Client: What chemical problem does this site on the lysophospholipase L1-like esterase from Bacteroidota pose?

Consultant: It combines a strand offering backbone hydrogen bonds, a helix mixing greasy and charged side chains, and polar loops. A binder has to cover the hydrocarbon without stranding polar groups away from water. The structures and binding effects here are all computed, not measured, and may be mistaken.

Client: Here is the target: MVVIYVGINDVWHKQSSHTGTDYDKYLKFYQALINKIQGAGSKVVLVTPSVVGEKKDGTNELDADLNKYAEGIRSLAAKNNLPVCDLRKVFTEYEAKNNPEDKEKGILTVDRVHLNETGNKLVADQLLPLVK

And my starting binder: QKVTIINDFYGFLFPFTFNANLEKALLAFFNNIEKFPFLILKLKEKLEKKGGKKDKEKVLEKIMKEMQKEIQKEMEKIEKEEQ

Consultant: We'll compare each mutant with the parent, meaning the best design so far. Mutations are always in the binder.

Client: Are T4→L and I6→V something I'd regret ordering? Both sit in the first strand. T4 pairs its backbone with target M1 and V3; I6 pairs with target V3 and Y5 and rests against V2 and I37.

Consultant: Probably; predicted binding gets far worse, and no reliable pose emerges. Backbone bonds don't require a particular side chain, but leucine favors strands less than threonine, and valine covers less surface than isoleucine. Either could be responsible.

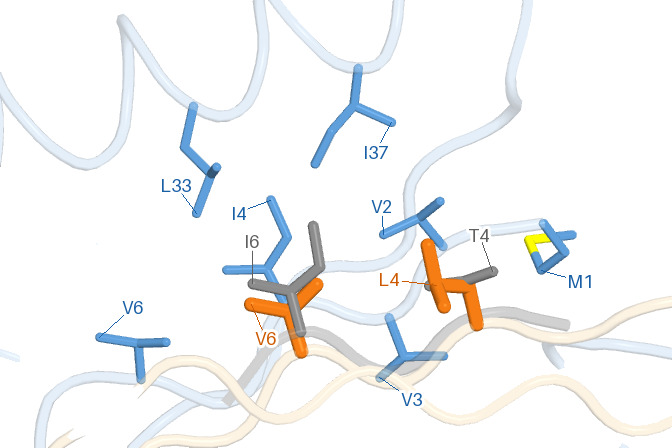
T4→L and I6→V near target M1, V2, V3 and I37, with old side chains gray, new ones orange and target residues blue. In every panel, a dashed line is a polar contact in that particular model; the text follows the consensus of the predictions, so the two can differ.

Client: Suppose I introduce I5→L and E23→P. Strand residue I5 grazes target V3, Y5 and L127. E23, in the first helix, touches target L128 and lies near the like-charged D125. What happens to binding?

Consultant: Predicted binding decreases, and the placement is uncertain. Leucine may suit the strand less, or proline may disturb the helix; the pair doesn't separate them.

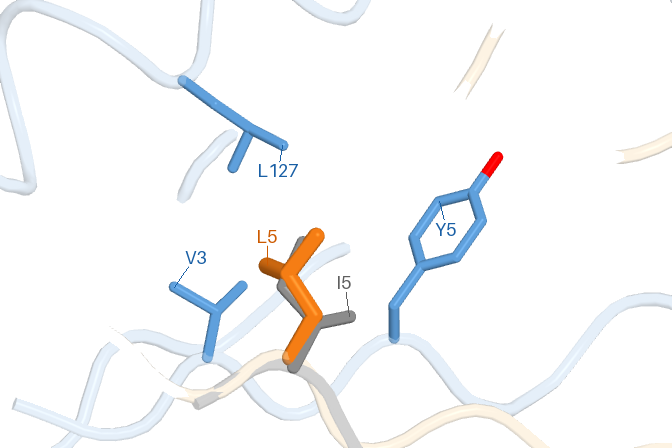
I5→L beside target V3, Y5 and L127.

Client: Does L41→D push affinity up or down? That helix position has no consistent target contact.

Consultant: Down, in the prediction, with no dependable pose. The contacts don't explain it, and the starting design remains the parent.

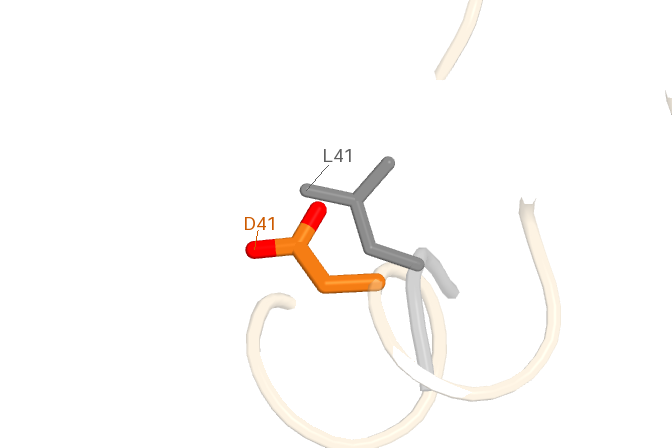
L41→D, with no target residue close enough to draw.

Client: Your verdict on L26→F with L27→F: help, hindrance or neither? In the helix, L26 nestles against target A124, L127 and L128, and L27 against K121.

Consultant: A predicted hindrance, again without a trustworthy pose. Adjacent rings may be too bulky for this helix-to-helix fit, though I can't blame either individually.

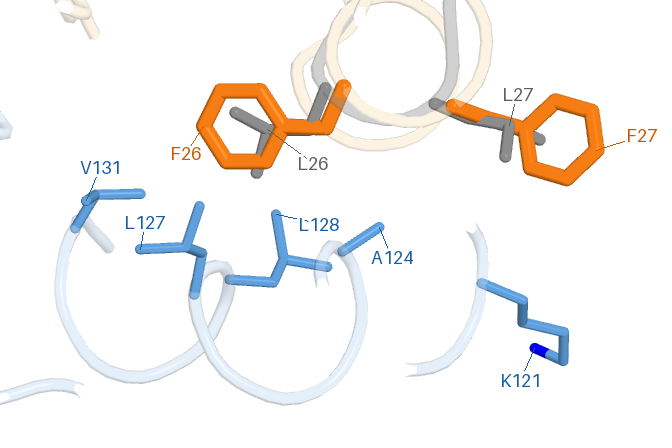
L26→F and L27→F facing target K121, A124, L127 and L128.

Client: Would I regret L22→M? This loop leucine only brushes target L128 and V131.

Consultant: Not really; predicted binding is about unchanged. Flexible methionine settles against both residues, and binder D8 no longer sits near target D10, but neither change brings a clear gain. The parent stays.

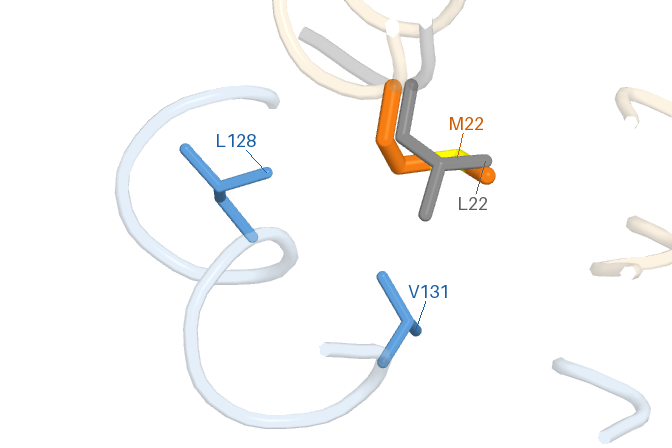
L22→M beside target L128 and V131.

Client: What happens with L22→S at that same position, plus P37→M? P37 is in the helix and makes no steady target contact.

Consultant: Predicted binding increases, making this the new parent. S22 just skims target L128, while M37 lies against H114. Binder E23 gains a salt bridge to target K121, though backbone bonds from binder K2 and F30 disappear. Replacing proline plausibly steadies the helix and adds a surface for the histidine ring, but serine may contribute too.

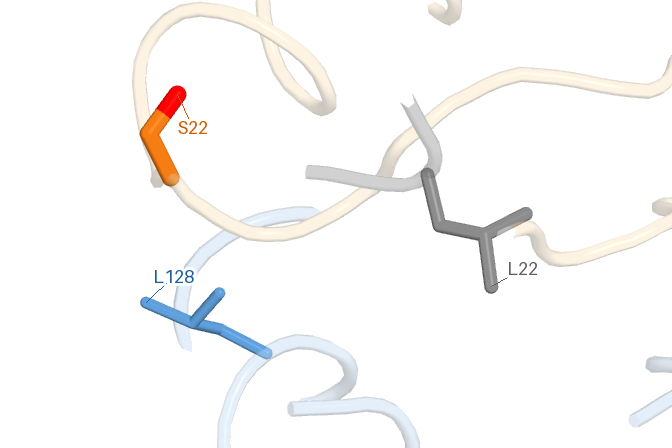
L22→S near target L128, with the old binder laid onto the new pose.

Client: Up or down for I5→E with E34→R? I5 now leans on target V3. Helix residue E34 contacts target H114 and L115, hydrogen-bonding to the L115 backbone.

Consultant: Far down, by prediction, with no credible pose. Glutamate puts a charge beside a greasy valine, and arginine is a bulky hydrogen-bond donor replacing an acceptor. Either could spoil the fit.

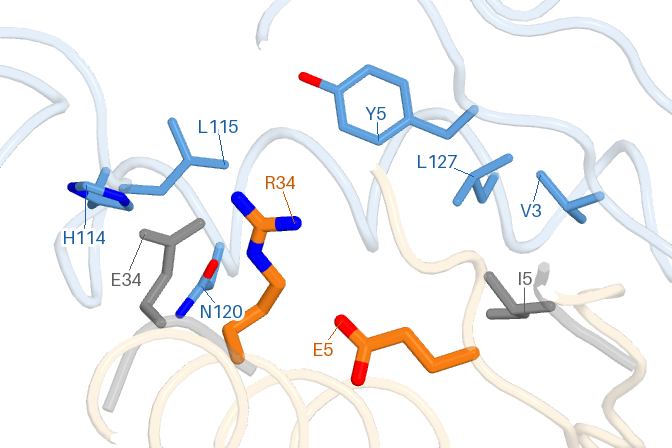
I5→E and E34→R among target V3, Y5, H114 and L115.

Client: How do you judge A20→L with E23→P? Loop residue A20 lightly touches target L128 and V131, while E23 bridges to K121 and remains near D125.

Consultant: A hindrance, as modelled. L20 reaches target V131 and P23 meets L128, but the salt bridge is gone. Both mutants containing P23 fare worse, which casts suspicion on proline without isolating it.

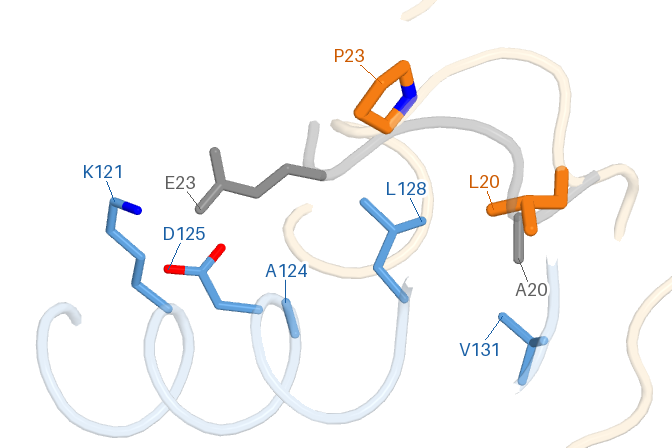
A20→L and E23→P near target K121, D125, L128 and V131.

Client: Would ordering N7→K be a mistake? That strand asparagine hardly reaches target Y5.

Consultant: No, it improves predicted binding and becomes the parent. K7 lies against target Y5, probably because lysine's long hydrocarbon stem can cover the ring while its charge stays in water. Binder D8 also gains a hydrogen bond to the target's G7 backbone, and binder E57 a salt bridge to K14.

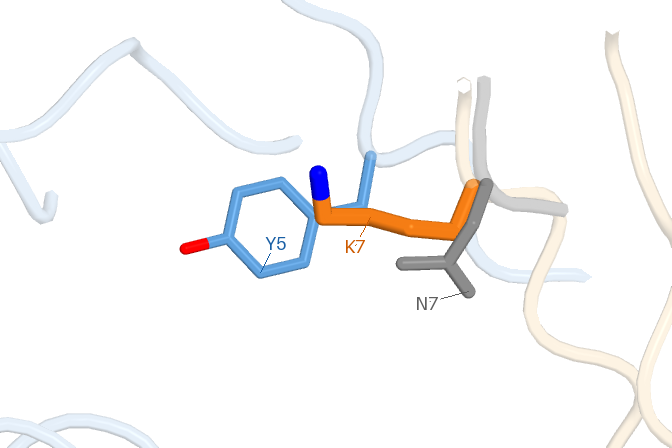
N7→K beside target Y5.

Client: Say I introduce L27→F with F38→L. L27 now touches target N120 and K121; F38, further along the helix, has no lasting contact. What does binding do?

Consultant: It increases in the prediction, so both mutations carry forward. F27 extends the contact to target E117, and L38 meets H114. Binder L13 gains target V6, while binder I6 loses I37. The ring may cover the stems of those polar side chains, though the credit is shared. Its success here points toward L26→F as the earlier problem, but the parent has changed too.

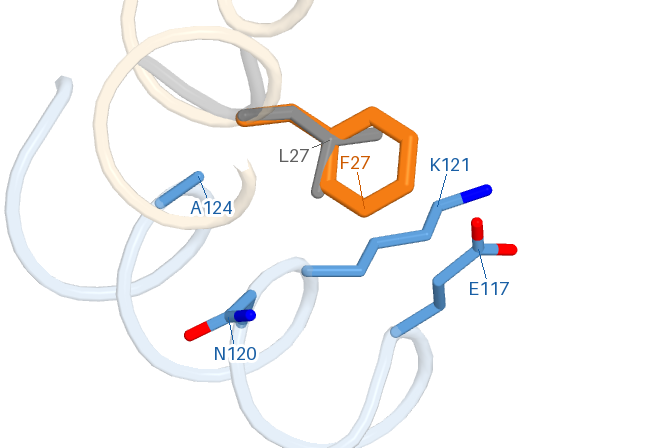
L27→F against target E117, N120 and K121.

Client: Which way does F12→L with L38→Q move affinity? F12, in the second strand, grazes target K14, and L38 rests on H114.

Consultant: Downward, computationally. L12 has no steady contact, and Q38 only brushes target D111 and H114. Losing leucine's nonpolar cover on the histidine is a plausible cause, although F12 might also support the binder's fold.

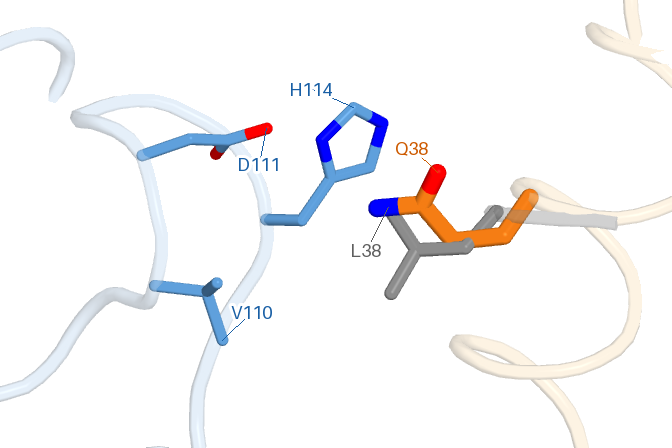
L38→Q near target V110, D111 and H114.

Client: Help or hindrance: E23→L with E34→S? E23 has lost its salt bridge in this parent but still neighbors target D125. E34 touches target H114 and L115 and bonds to the L115 backbone.

Consultant: A predicted help, and our new parent. L23 sits against target A124 and D125. S34 keeps the backbone bond and adds one to target N120, which also regains its bond to binder F30's backbone. Leucine presumably relieves repulsion between acids, and the small hydroxyl may fit the loop better. Their separate shares are unknown.

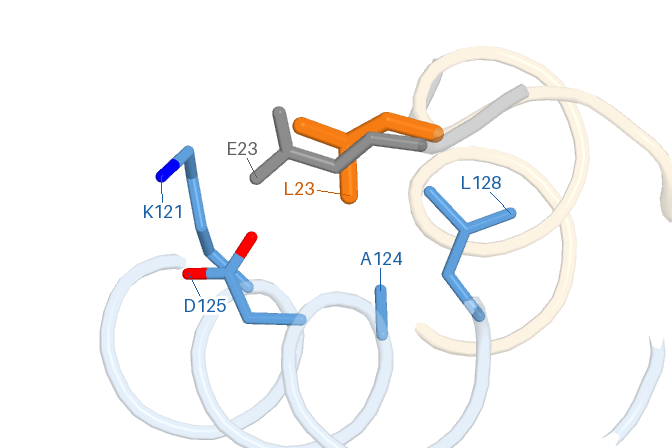
E23→L beside target K121, A124, D125 and L128.

Client: Would I regret L41→D on this parent? L41 now just reaches target D111 and H114.

Consultant: Not really; computed binding hardly changes, so the parent stands. D41 hydrogen-bonds to target H114 but approaches the like-charged D111. Binder Y10 loses its own bond to H114, and binder L13 loses V6, while binder E57 regains its bridge to K14. These may cancel. The same mutation hurt the starting design, so context matters.

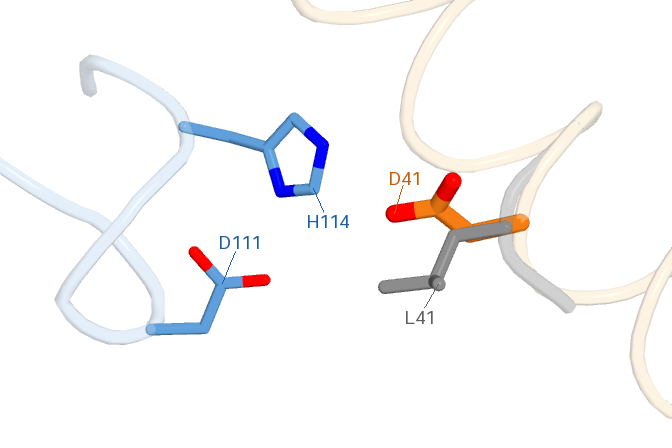
L41→D beside target D111 and H114.

Client: What happens if I combine I5→L with K44→M? I5 still rests on target V3, and helix residue K44 faintly touches H13.

Consultant: Binding is expected to decrease. L5 keeps target V3, M44 finds no steady partner, and binder Y10's bond to H114 goes. That bond also vanished without a clear penalty in the previous mutant, so the contacts explain little.

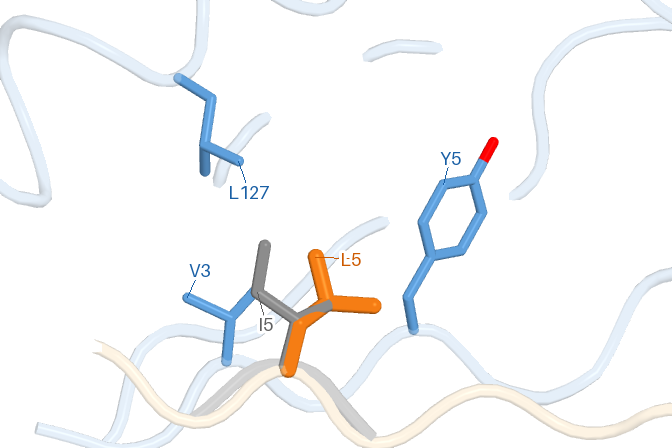
I5→L near target V3, Y5 and L127.

Client: Does N21→S raise or lower affinity? This loop residue skims target L128, V131 and K132.

Consultant: Neither, the prediction suggests. S21 still grazes target L128 and K132. Exchanging small polar residues at the rim probably changes little, and we keep the parent.

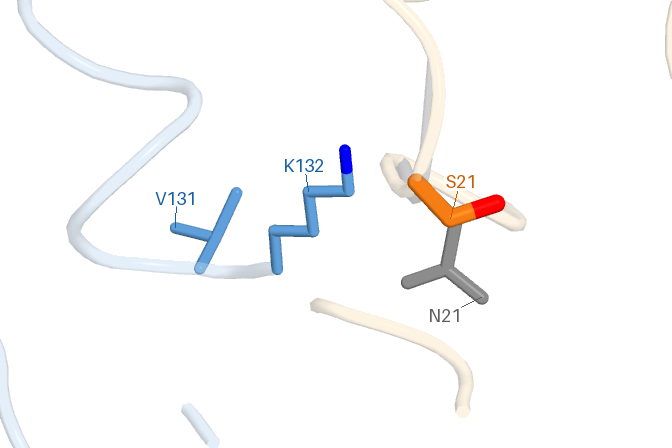
N21→S near target V131 and K132.

Client: Your verdict on Q1→S with D8→N? Terminal Q1 has no regular partner. Strand residue D8 touches target V6 and bonds to the G7 backbone.

Consultant: Neither help nor hindrance, as predicted, so neither is kept. S1 brushes target V131, and N8 preserves aspartate's contacts, suggesting the charge is dispensable. Binder Y10 and L13 again lose target H114 and V6, respectively, at no evident cost.

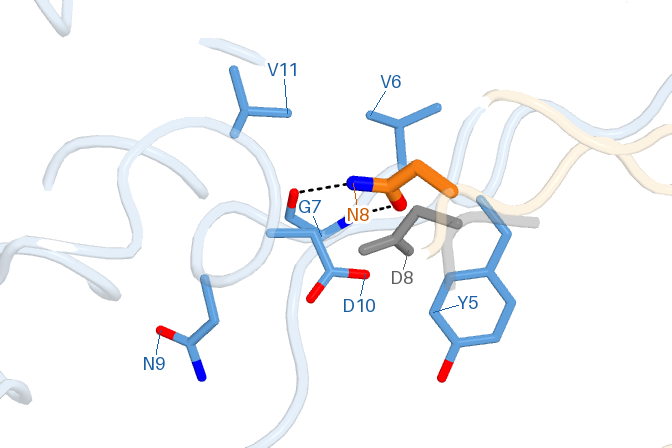
D8→N beside target V6, G7, N9 and D10.

Client: Would I regret I5→L with F30→M? I5 contacts target V3. Helix residue F30 sits among target Y5, N120, V123 and L127, with a backbone bond to N120.

Consultant: Probably; predicted binding is far worse. L5 adds target Y5 and M30 retains most neighbors, but it loses L127, and other contacts shuffle. Methionine likely fills this pocket less well than a broad ring. Still, every mutant containing I5→L has fared worse, so F30→M can't take all the blame.

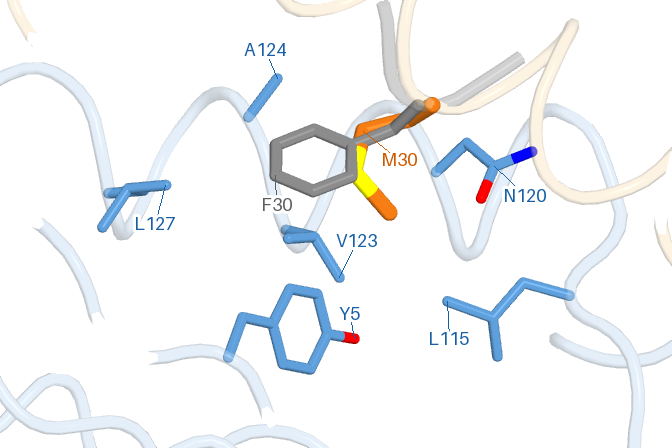
F30→M among target Y5, N120, V123 and L127.

Client: Which design comes out best overall?

Consultant: The one carrying N7→K, L22→S, E23→L, L27→F, E34→S, P37→M and F38→L. Its predicted binding is far better than the start's, with a confidently modelled interface.

Its sequence is: QKVTIIKDFYGFLFPFTFNANSLKALFAFFNNISKFMLLILKLKEKLEKKGGKKDKEKVLEKIMKEMQKEIQKEMEKIEKEEQ

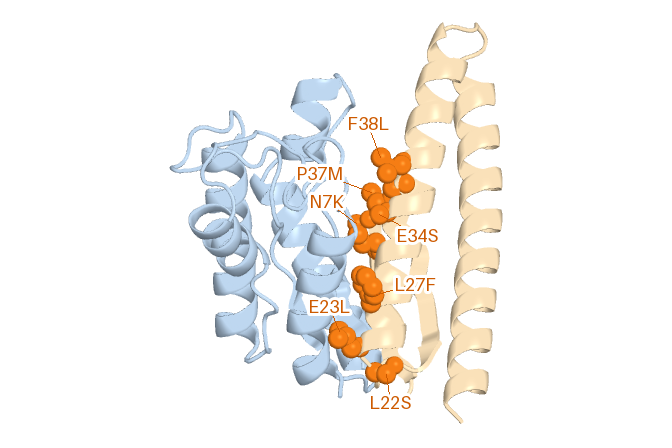
The final complex, with the target pale blue, the binder pale orange and side chains that differ from the start as orange spheres.

Client: So what does this target want from a binder?

Consultant: The predictions favor a strand paired with target M1, V3 and Y5, with beta-branched side chains at binder positions 4 to 6 and lysine at 7 against Y5. On the binder's helix, they favor leucines at 23 and 26 against the target surface around A124, and aromatic rings at 27, beside target K121, and at 30, between Y5 and L127. Polar N31 and small S34 supply hydrogen bonds to target N120, with S34 also reaching the L115 backbone, while nonpolar M37 and L38 cover H114.

They lean against proline or an acid at binder position 23, extra bulk at 26, arginine at 34, glutamine at 38, and replacing I5 or F30. Most of those lessons come from paired mutations, so they are less certain residue by residue.